# Mutations in a nanobody designed against a Bacteroidota RNA-binding protein

Target, an RNA-binding protein from Bacteroidota: MDNRGNNQTTLKEALKAMLEHYKLKGKLNQSRIRHQWEEMMGPSIANYTRDIKLYQGKLFIIIDSAPLRQELSYGKEKIKRLLNEQLGEEAIQEVIIR

Starting nanobody (numbered sequentially, like the target): QVQLQESGGGLVQAGGSLRLSCAASGSISSIYSMGWYRQAPGKEREFVAGINVLGGTNYADSVKGRFTISRDNAKNTVYLQMNSLKPEDTAVYYCAVGRGFQTYEALRNPESYDYWGQGTQVTVSS

Predicted structure:
């Protein structure tokens, strides 16, 4: 049922669909990033990687090794570029190594 | 399996330059740590230079300032630009690759590399 006299309801429905689209895309990109991280870094780094989260363009990579965190932090911009290239889009604006 | 093909070796006069190339192919991702080693007759194989997946580099002291390692990720190829060559640089140069990220210190360790090329001869005459 579409009510032409109720533009506010139709706008809310369009905005909700758009937000659900971005939420699903974010989850798909996070899953693709986890896979690519394991391919790029190999099993040793994957073993030290406790978690990977993508939220609002920020990629959080949780590393269970202080020396490794330091080494990876020097390469944050390269990590961002390599992962965005594999995704085919600028989904990542900032990489945060914790 | 990974296949490595070195090229660019040859005979050069002291003070000259050469550029070695090593292309990786086979069942390999586009992302590796790569290195160059060399072996002179009667000597053990020694580290020359390495580059990790994030572009960090490490060099043996004997070549620092004269040699430059670089990579082309799109071609899965590593290069070694060798300038100001000396007779003591004469050796067979081997390309090596290891999966994933290698720390700066690990680039020097031959056990960090899983696949090795056949080698290319570099001869520097005095």
């Amino acid at each position: 049922m579409d009510n032409r006299g109720n533009n506010q309801t139709t706008l809310k429905e369009a905005l909700k669909a758009m937000l659900e689209h971005y939420k699903l895309k974010g989850k798909l990109n996070q899953s693709r990033i986890r896979h690519q991280w394991e391919e790029m870094m190999g099993p040793s780094i994957a073993n030290y990687t406790r978690d990977i989260k993508l939220y609002q363009g920020k990629l959080f990579i949780i590393i269970d090794s202080a020396p490794l965190r330091q080494e990876l932090s020097y390469g944050k911009e390269k990590i961002k570029r390599l992962l965005n290239e594999q995704l085919g889009e600028e989904a990542i604006q900032e990489v945060i190594i914790r | 399996q990974v296949q490595l093909q070195e090229s660019g070796g040859g005979l050069v006069q002291a003070g000259g330059s050469l550029r070695l190339s090593c292309a990786a192919s086979g069942s390999i991702s586009s992302i590796y740590s790569m290195g160059w080693y060399r072996q002179a007759p009667g000597k053990e194989r020694e580290f020359v230079a390495g580059i990790n997946v994030l572009g960090g580099t490490n060099y043996a002291d004997s070549v620092k300032g004269r040699f430059t390692i670089s990579r082309d990720n799109a071609k899965n190829t590593v290069y070694l630009q060798m300038n100001s060559l000396k007779p003591e640089d004469t050796a067979v140069y081997y390309c090596a690759v290891g999966r994933g990220f290698q720390t700066y210190e690990a680039l020097r360790n031959p056990e960090s590399y899983d696949y090795w090329g056949q080698g290319t001869q570099v001869t520097v005459s005095s």

All structures and binding changes described here were computed, and none was measured.

## 1. S30R, I31P, T103F, Y104F

In the binder's CDR1, S30 had no stable contact and I31 packed against target M40, while T103 and Y104 in CDR3 grazed target E71. Carrying these mutations, the binder was predicted to be much weaker than its parent, the starting design. No reliable complex emerged, and the variant was dropped. Proline may have distorted CDR1, but no mutation was isolated.

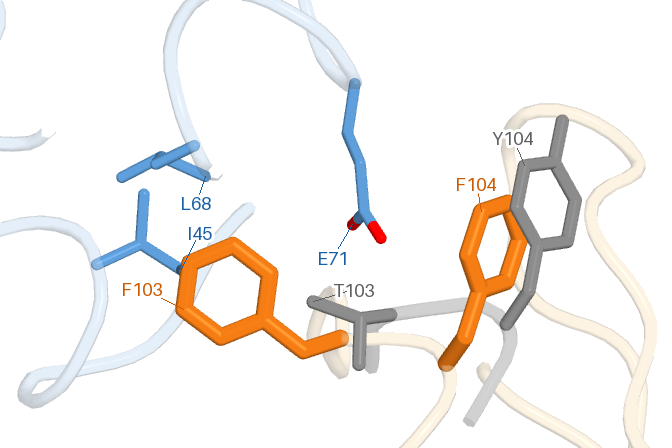
T103F and Y104F near target I45, L68 and E71, with old side chains gray, new ones orange and target residues blue. Throughout, dashed lines are the polar contacts of just the one model drawn; only those that persist from model to model count as bonds in the text.

## 2. S29D

Binder S29, in CDR1, made no lasting contact with the target. What S29D produced in the model was far weaker binding, and the parent was kept. The variant could not be placed with confidence. Lost contacts offered no explanation, though an added negative charge might be unwelcome near target E39.

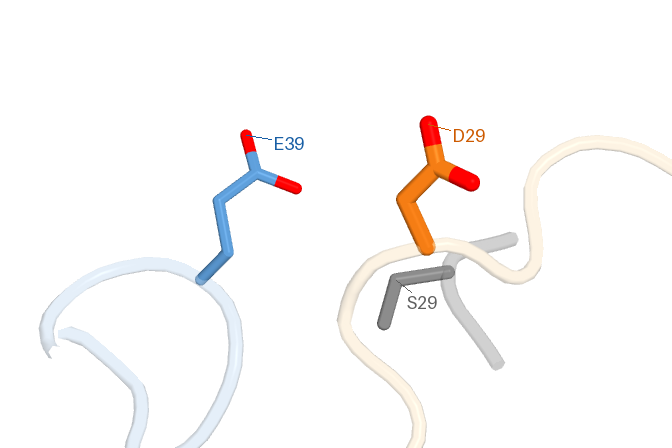
S29D near target E39, with the variant laid onto the parent's pose.

## 3. L54T

Binder L54, in CDR2, lay against target M41, K78 and I79. In our computational screen, L54T was predicted to weaken binding greatly, and it was rejected. No dependable pose was found. Threonine, shorter and more polar, probably could not fill this largely hydrophobic site.

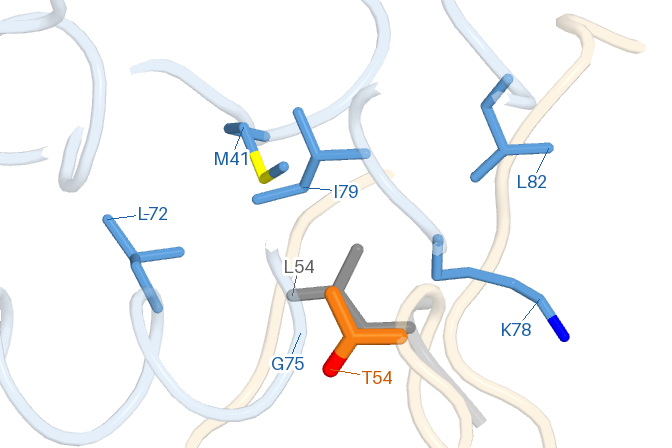
L54T among target M41, L72, G75, K78, I79 and L82.

## 4. I31K, G100R, F101I, Y104D

Binder I31 rested on target M40, G100 brushed target M40 through G42, and Y104 grazed target E71. Binder F101 hydrogen-bonded backbone to backbone with target M41 and packed against M41, I45, L68 and L72. This variant was expected to bind much more weakly than the parent and was discarded. Its placement was uncertain; both the lost aromatic ring at 101 and the new charges were plausible causes.

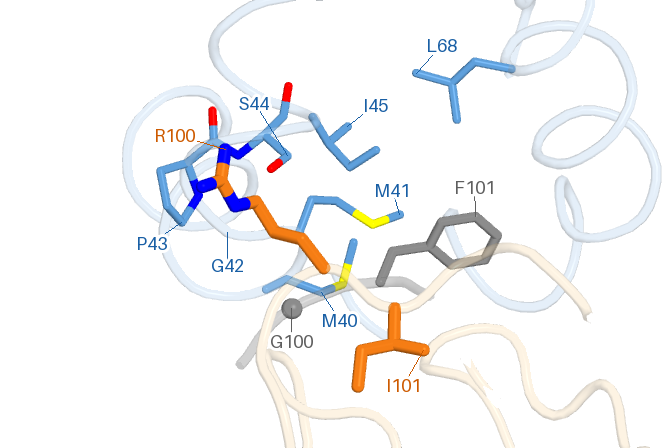
F101I and G100R near target M40, M41, G42, I45 and L68, with the variant laid onto the parent's pose.

## 5. L54V, G100R, Y104D

Binder L54 packed against target M41, K78 and I79, whereas G100 and Y104 only skimmed the target. Upon these mutations, the complex was predicted to form far less readily, and the parent stood. No credible pose resulted. Valine may have been too short, like threonine, although aspartate beside target E71 or arginine at 100 could also have been responsible.

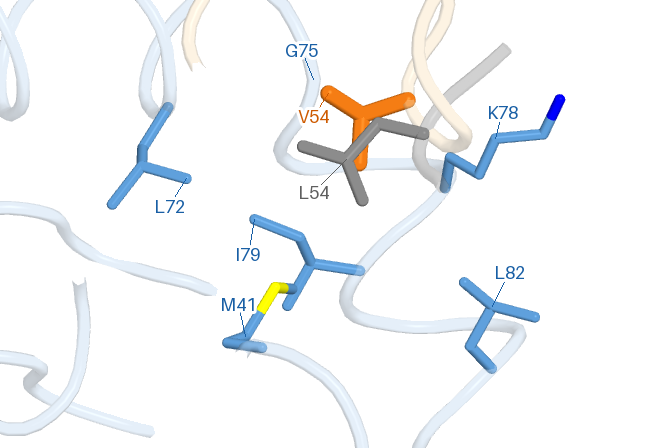
L54V among target M41, L72, G75, K78, I79 and L82.

## 6. S30G, I31V, V53T, F101Y

Binder S30 was free, I31 lay on target M40, V53 lightly touched target M40, M41, K78 and L82, and F101 occupied the patch around target M41. With these mutations, the binder was predicted to bind much as before, so none was retained.

G30 grazed target E39, V31 still covered M40, and T53 hydrogen-bonded to the M40 backbone. Y101 made backbone bonds with target M40 and M41, packed on M41, E71 and L72, and hydrogen-bonded to E71. The added polar contacts may have offset reduced packing on target I45 and L68.

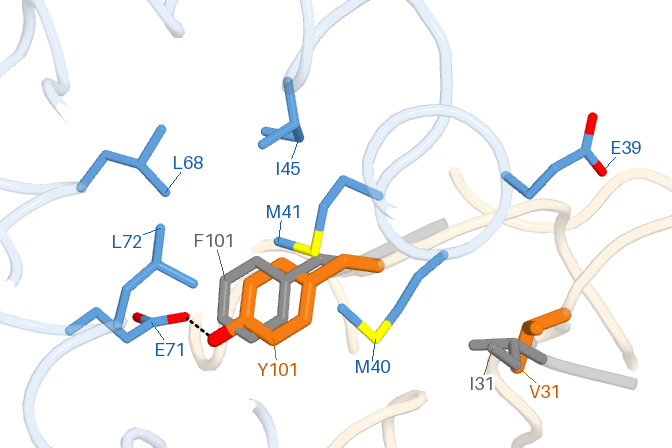
F101Y and I31V near target M40, M41, I45, E71 and L72.

## 7. I31Y

Binder I31 packed only against target M40. Carrying I31Y, the binder was computed to be far stronger, and it became the parent. Y31 kept the M40 contact, extended onto target E39 and hydrogen-bonded to target Q36. Tyrosine probably suited this mixed helical surface by combining a broad ring with a polar tip.

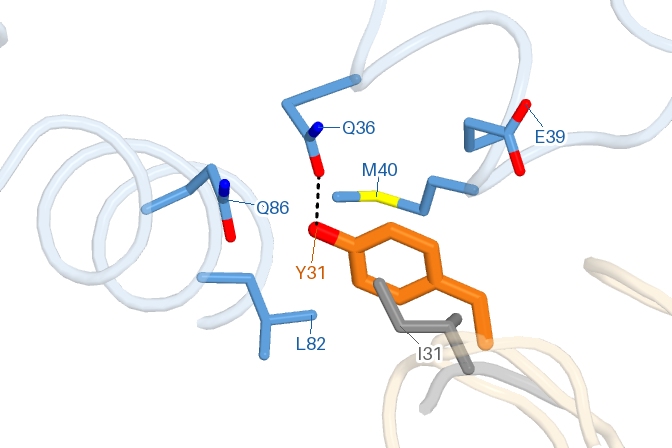
I31Y beside target Q36, E39, M40, L82 and Q86.

## 8. S30R, G100Y, F101Y, Y104R

Binder S30 was unengaged and G100 skimmed target E39 through G42. Binder F101 bonded to the backbone of target M40 and packed on M41, I45 and L72, while Y104 made a backbone hydrogen bond to target E71. What these mutations produced was tighter predicted binding, and all were carried forward.

R30 formed a salt bridge with target E85, and Y100 covered target E39, M41, G42 and P43. Y101 kept the phenylalanine's contacts and added packing on M40. R104 kept the backbone bond to E71 and added packing and a salt bridge there. Binder Y31 lost its contacts, while Y32, V53 and L54 gained target M40, L82 and G75, respectively. Wider coverage and complementary charge probably helped, though the contributions could not be separated.

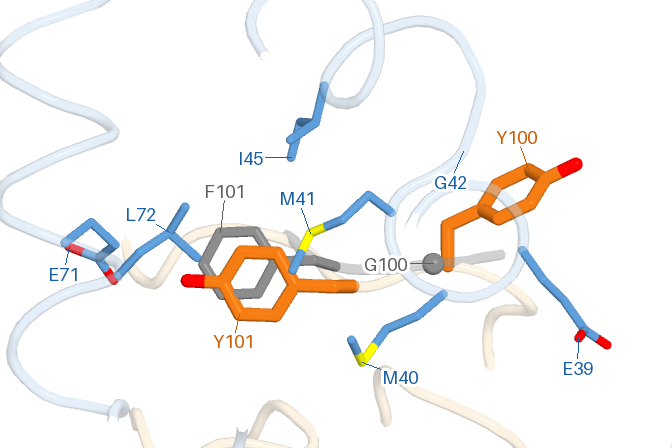
F101Y and G100Y near target E39, M41, G42, I45 and L72.

## 9. Y32F, L54F, Y100V, Y101L

Binder Y32 lay on target M40, L54 on G75, K78 and I79, Y100 on the stretch from E39 to P43, and Y101 on M40, M41, I45 and L72. In our computational screen, these mutations were predicted to weaken binding sharply and were rejected. No trustworthy complex was obtained. All the replacements were hydrophobic, suggesting that shape also mattered.

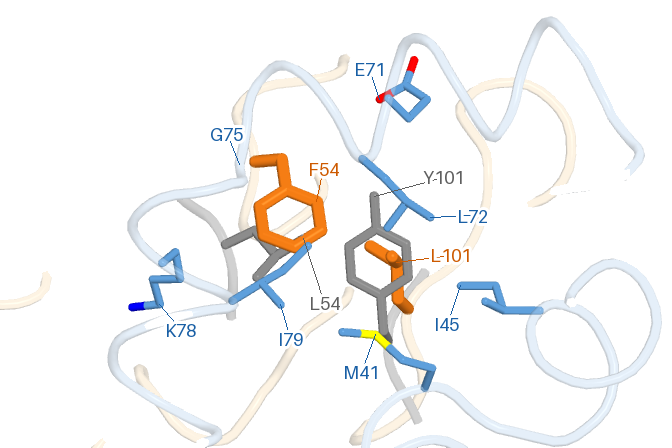
L54F and Y101L near target M41, I45, L72, G75, K78 and I79.

## 10. Y32T, N52Q, V53W, Y100W

Binder Y32 contacted target M40, N52 grazed E71, V53 rested on L82, and Y100 lay over E39, M41, G42 and P43. The variant was expected to bind far more weakly than the parent, which was retained. The model found no convincing arrangement. The bulky tryptophans may have crowded the interface, but neither was tested alone.

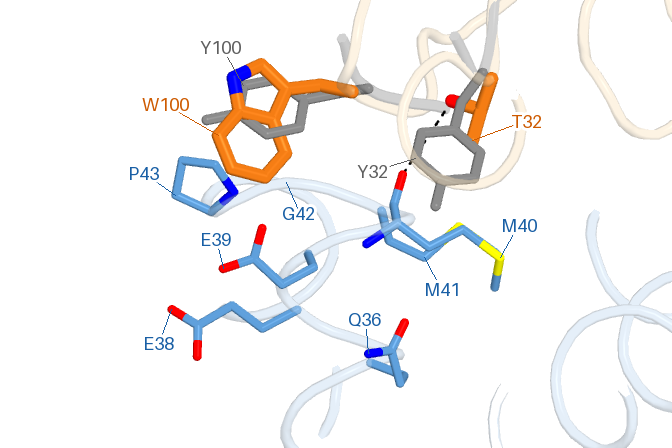
Y100W and Y32T near target Q36, E39, M40, G42 and P43.

## 11. T103Y

Binder T103 packed against target E71. Upon T103Y, the complex was predicted to form less readily, and the mutation was dropped. Y103 still packed on E71, but binder R104 lost its backbone bond to that residue and binder L54 left target G75. The larger ring probably displaced useful neighboring contacts.

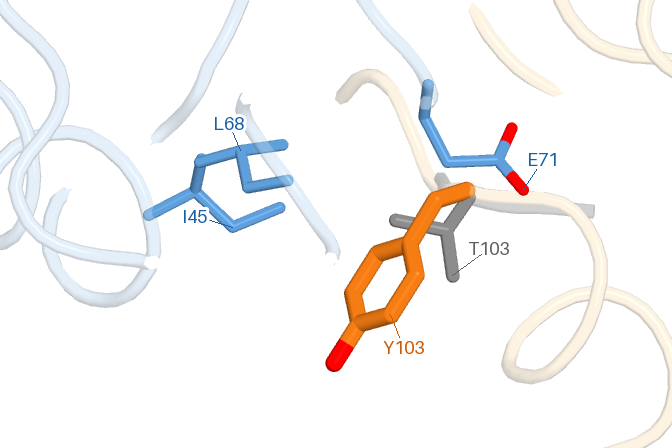
T103Y near target I45, L68 and E71.

## 12. E105A

Binder E105, in CDR3, had no persistent target contact. With E105A, the binder was predicted to bind about as before, and the parent was kept. A105 was equally unengaged, suggesting that this side chain contributed little.

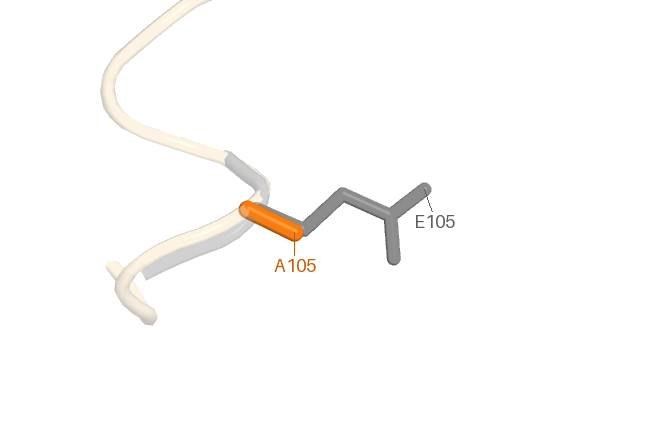
E105A, with no target residue close enough to be drawn.

## 13. Y32A, G55A, Y101T, R104Y

Binder Y32 packed on target M40, G55 grazed K78, Y101 covered M40, M41, I45 and L72, and R104 paired with E71. Carrying these mutations, the binder was predicted to be far weaker, and it was set aside.

A32 and A55 had no stable contacts, although binder Y31 regained target M40. T101 and Y104 preserved their backbone bonds, but T101 no longer reached target I45 or L72, and Y104 lacked the salt bridge and packing with E71. Backbone bonds apparently could not compensate for the lost side-chain interactions.

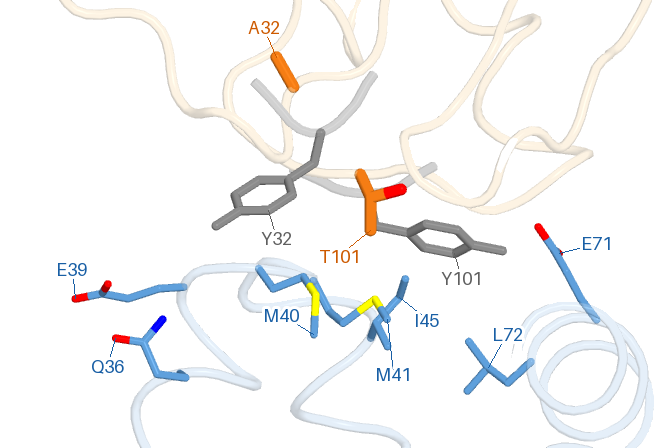
Y101T and Y32A near target M40, M41, I45, E71 and L72.

## 14. R30S, G55D, G98K

Binder R30 formed a salt bridge with target E85, G55 brushed target K78, and G98 in CDR3 had no steady contact. What these mutations produced in the model was tighter binding, and the variant became the parent.

D55 formed a salt bridge with target K78, while S30 and K98 were unengaged. Binder Y31 recovered target Q36, E39 and M40, as binder Y32 and Y101 lost packing on M40 and V53 left L82. The new charge pair and restored Y31 contacts plausibly outweighed the losses, though no mutation was isolated.

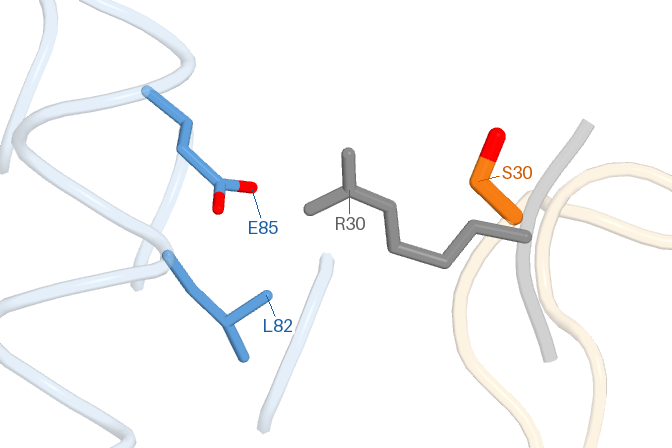
R30S near target L82 and E85.

## 15. Y31A, L54M, Y100H

Binder Y31 hydrogen-bonded to target Q36 and packed on Q36, E39, M40 and L82. Binder L54 contacted target M41, Y74, G75, K78 and I79, and Y100 covered E39, M41, G42 and P43. In our computational screen, these mutations were predicted to weaken binding greatly and were not kept.

A31 retained only target M40, M54 touched M40, K78 and I79, and H100 shifted to M40, M41 and G42. Binder N52 lost its hydrogen bond to target Y74, R99 its salt bridge with E39, and Y101 its packing on E71. Reduced coverage probably loosened the whole interface.

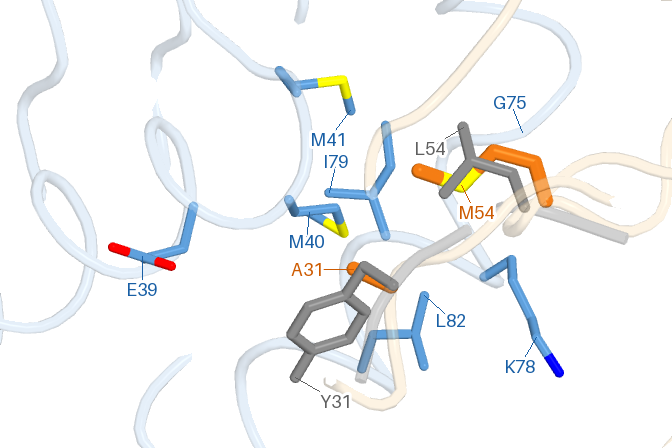
L54M and Y31A near target E39, M40, M41, K78, I79 and L82.

## 16. G56M

Binder G56, in CDR2, only skimmed target Y74. The G56M variant was expected to bind about as tightly as the parent and was not adopted. M56 packed on Y74, but binder N52 and Y101 lost their hydrogen bonds to it, and L54 its packing. The methionine seemed merely to replace existing contacts.

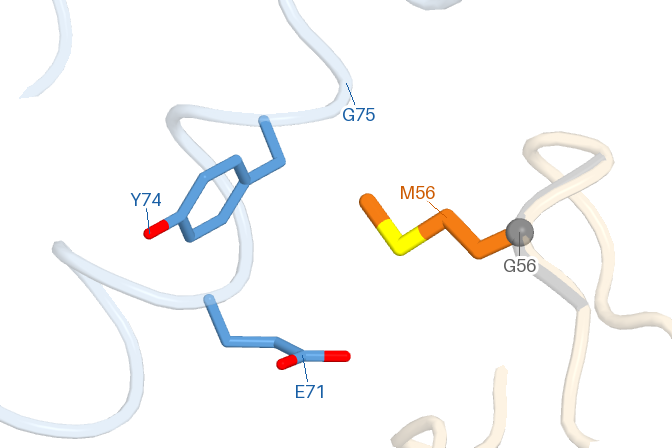
G56M near target E71, Y74 and G75.

## 17. S30R, Q102L, E105P, A106E

None of binder S30, Q102, E105 or A106 engaged the target steadily. Upon these mutations, the complex was predicted to form about as readily, and the parent remained. R30 hydrogen-bonded to target Q86, P105 grazed target E71, and L102 and E106 stayed free, while binder Y101 lost packing on E71. These peripheral positions apparently offered little net gain.

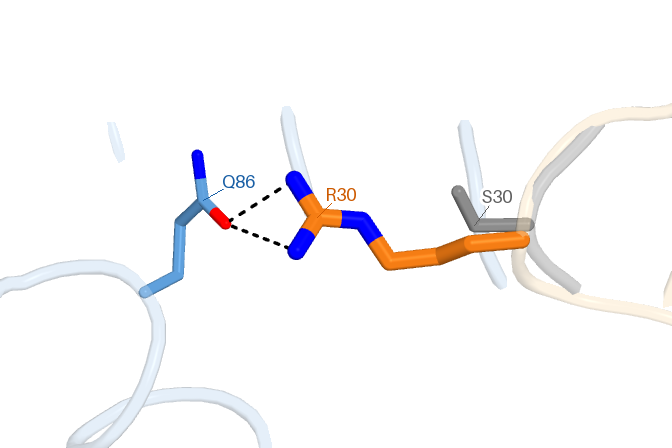
S30R beside target Q86.

## 18. Y101F

Binder Y101 bonded to the backbone of target M40, packed on M41, I45, E71 and L72, and hydrogen-bonded to E71 and Y74. With Y101F, the binder was predicted to bind much as before, and tyrosine was retained. F101 preserved the packing and backbone bond without the hydroxyl's bonds, and binder N52 and L54 lost contact with target Y74. The ring therefore seemed to matter more than the hydroxyl.

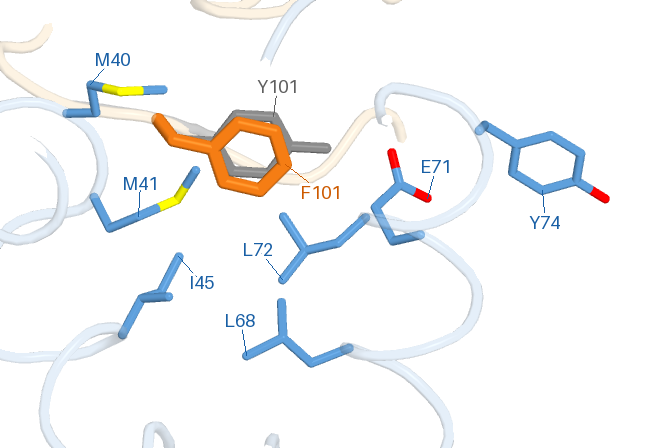
Y101F among target M40, M41, I45, L68, E71, L72 and Y74.

## 19. V53T, D55L, Y100S, Y101L

Binder V53 packed on target M40, D55 paired with K78, Y100 covered the region around G42, and Y101 lay among M41, I45, E71 and L72. Carrying these mutations, the binder was predicted to be far weaker, and it was rejected. No pose was well supported, probably reflecting the combined removal of aromatic rings and a salt bridge.

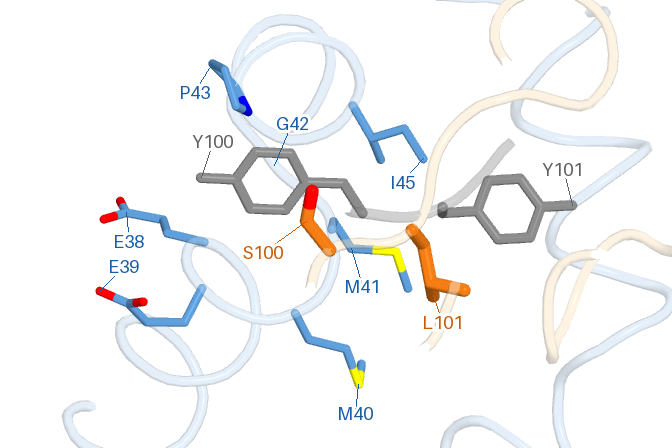
Y101L and Y100S near target E39, M40, M41, G42, P43 and I45.

## The final design and the target's preferences

Variant 14 was the best overall, carrying I31Y, G55D, G98K, G100Y, F101Y and Y104R. Its interface was modelled with confidence, and its predicted binding far exceeded that of the starting design.

Final sequence: QVQLQESGGGLVQAGGSLRLSCAASGSISSYYSMGWYRQAPGKEREFVAGINVLDGTNYADSVKGRFTISRDNAKNTVYLQMNSLKPEDTAVYYCAVKRYYQTREALRNPESYDYWGQGTQVTVSS

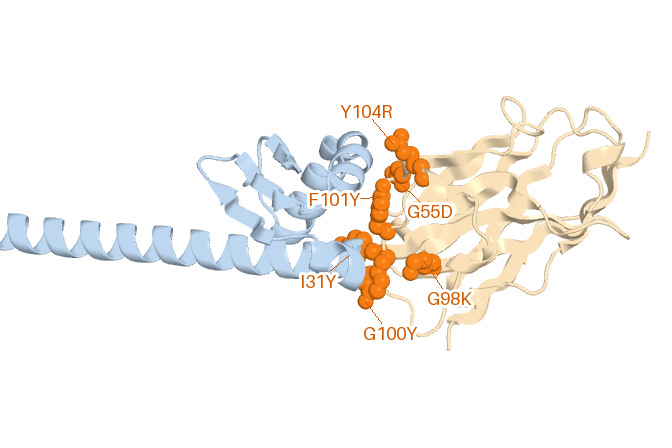
The final complex, with the target pale blue, the binder pale orange and side chains that differ from the start as orange spheres.

The predictions favored a hydrophobic center ringed by polar contacts. The best-supported binder choices were tyrosine at 31, against target Q36, E39 and M40; leucine at 54, against M41, K78 and I79; and phenylalanine or tyrosine at 101, against M41, I45 and L72. Tyrosine at 100 over target G42 and P43, aspartate at 55 opposite K78, and arginine at 104 opposite E71 were also favored, though only in combinations. Binder N52, V53 and R99 completed the interface at target Y74, M40 and E39, respectively.

The predictions argued against aspartate at binder position 29, threonine at 54 and tyrosine at 103. Every variant that replaced L54, Y100 or the ring at 101 fared much worse, although most carried other mutations too. Added contacts from positions 30 and 56 were not enough, and the model favored them no more than the existing contacts they displaced.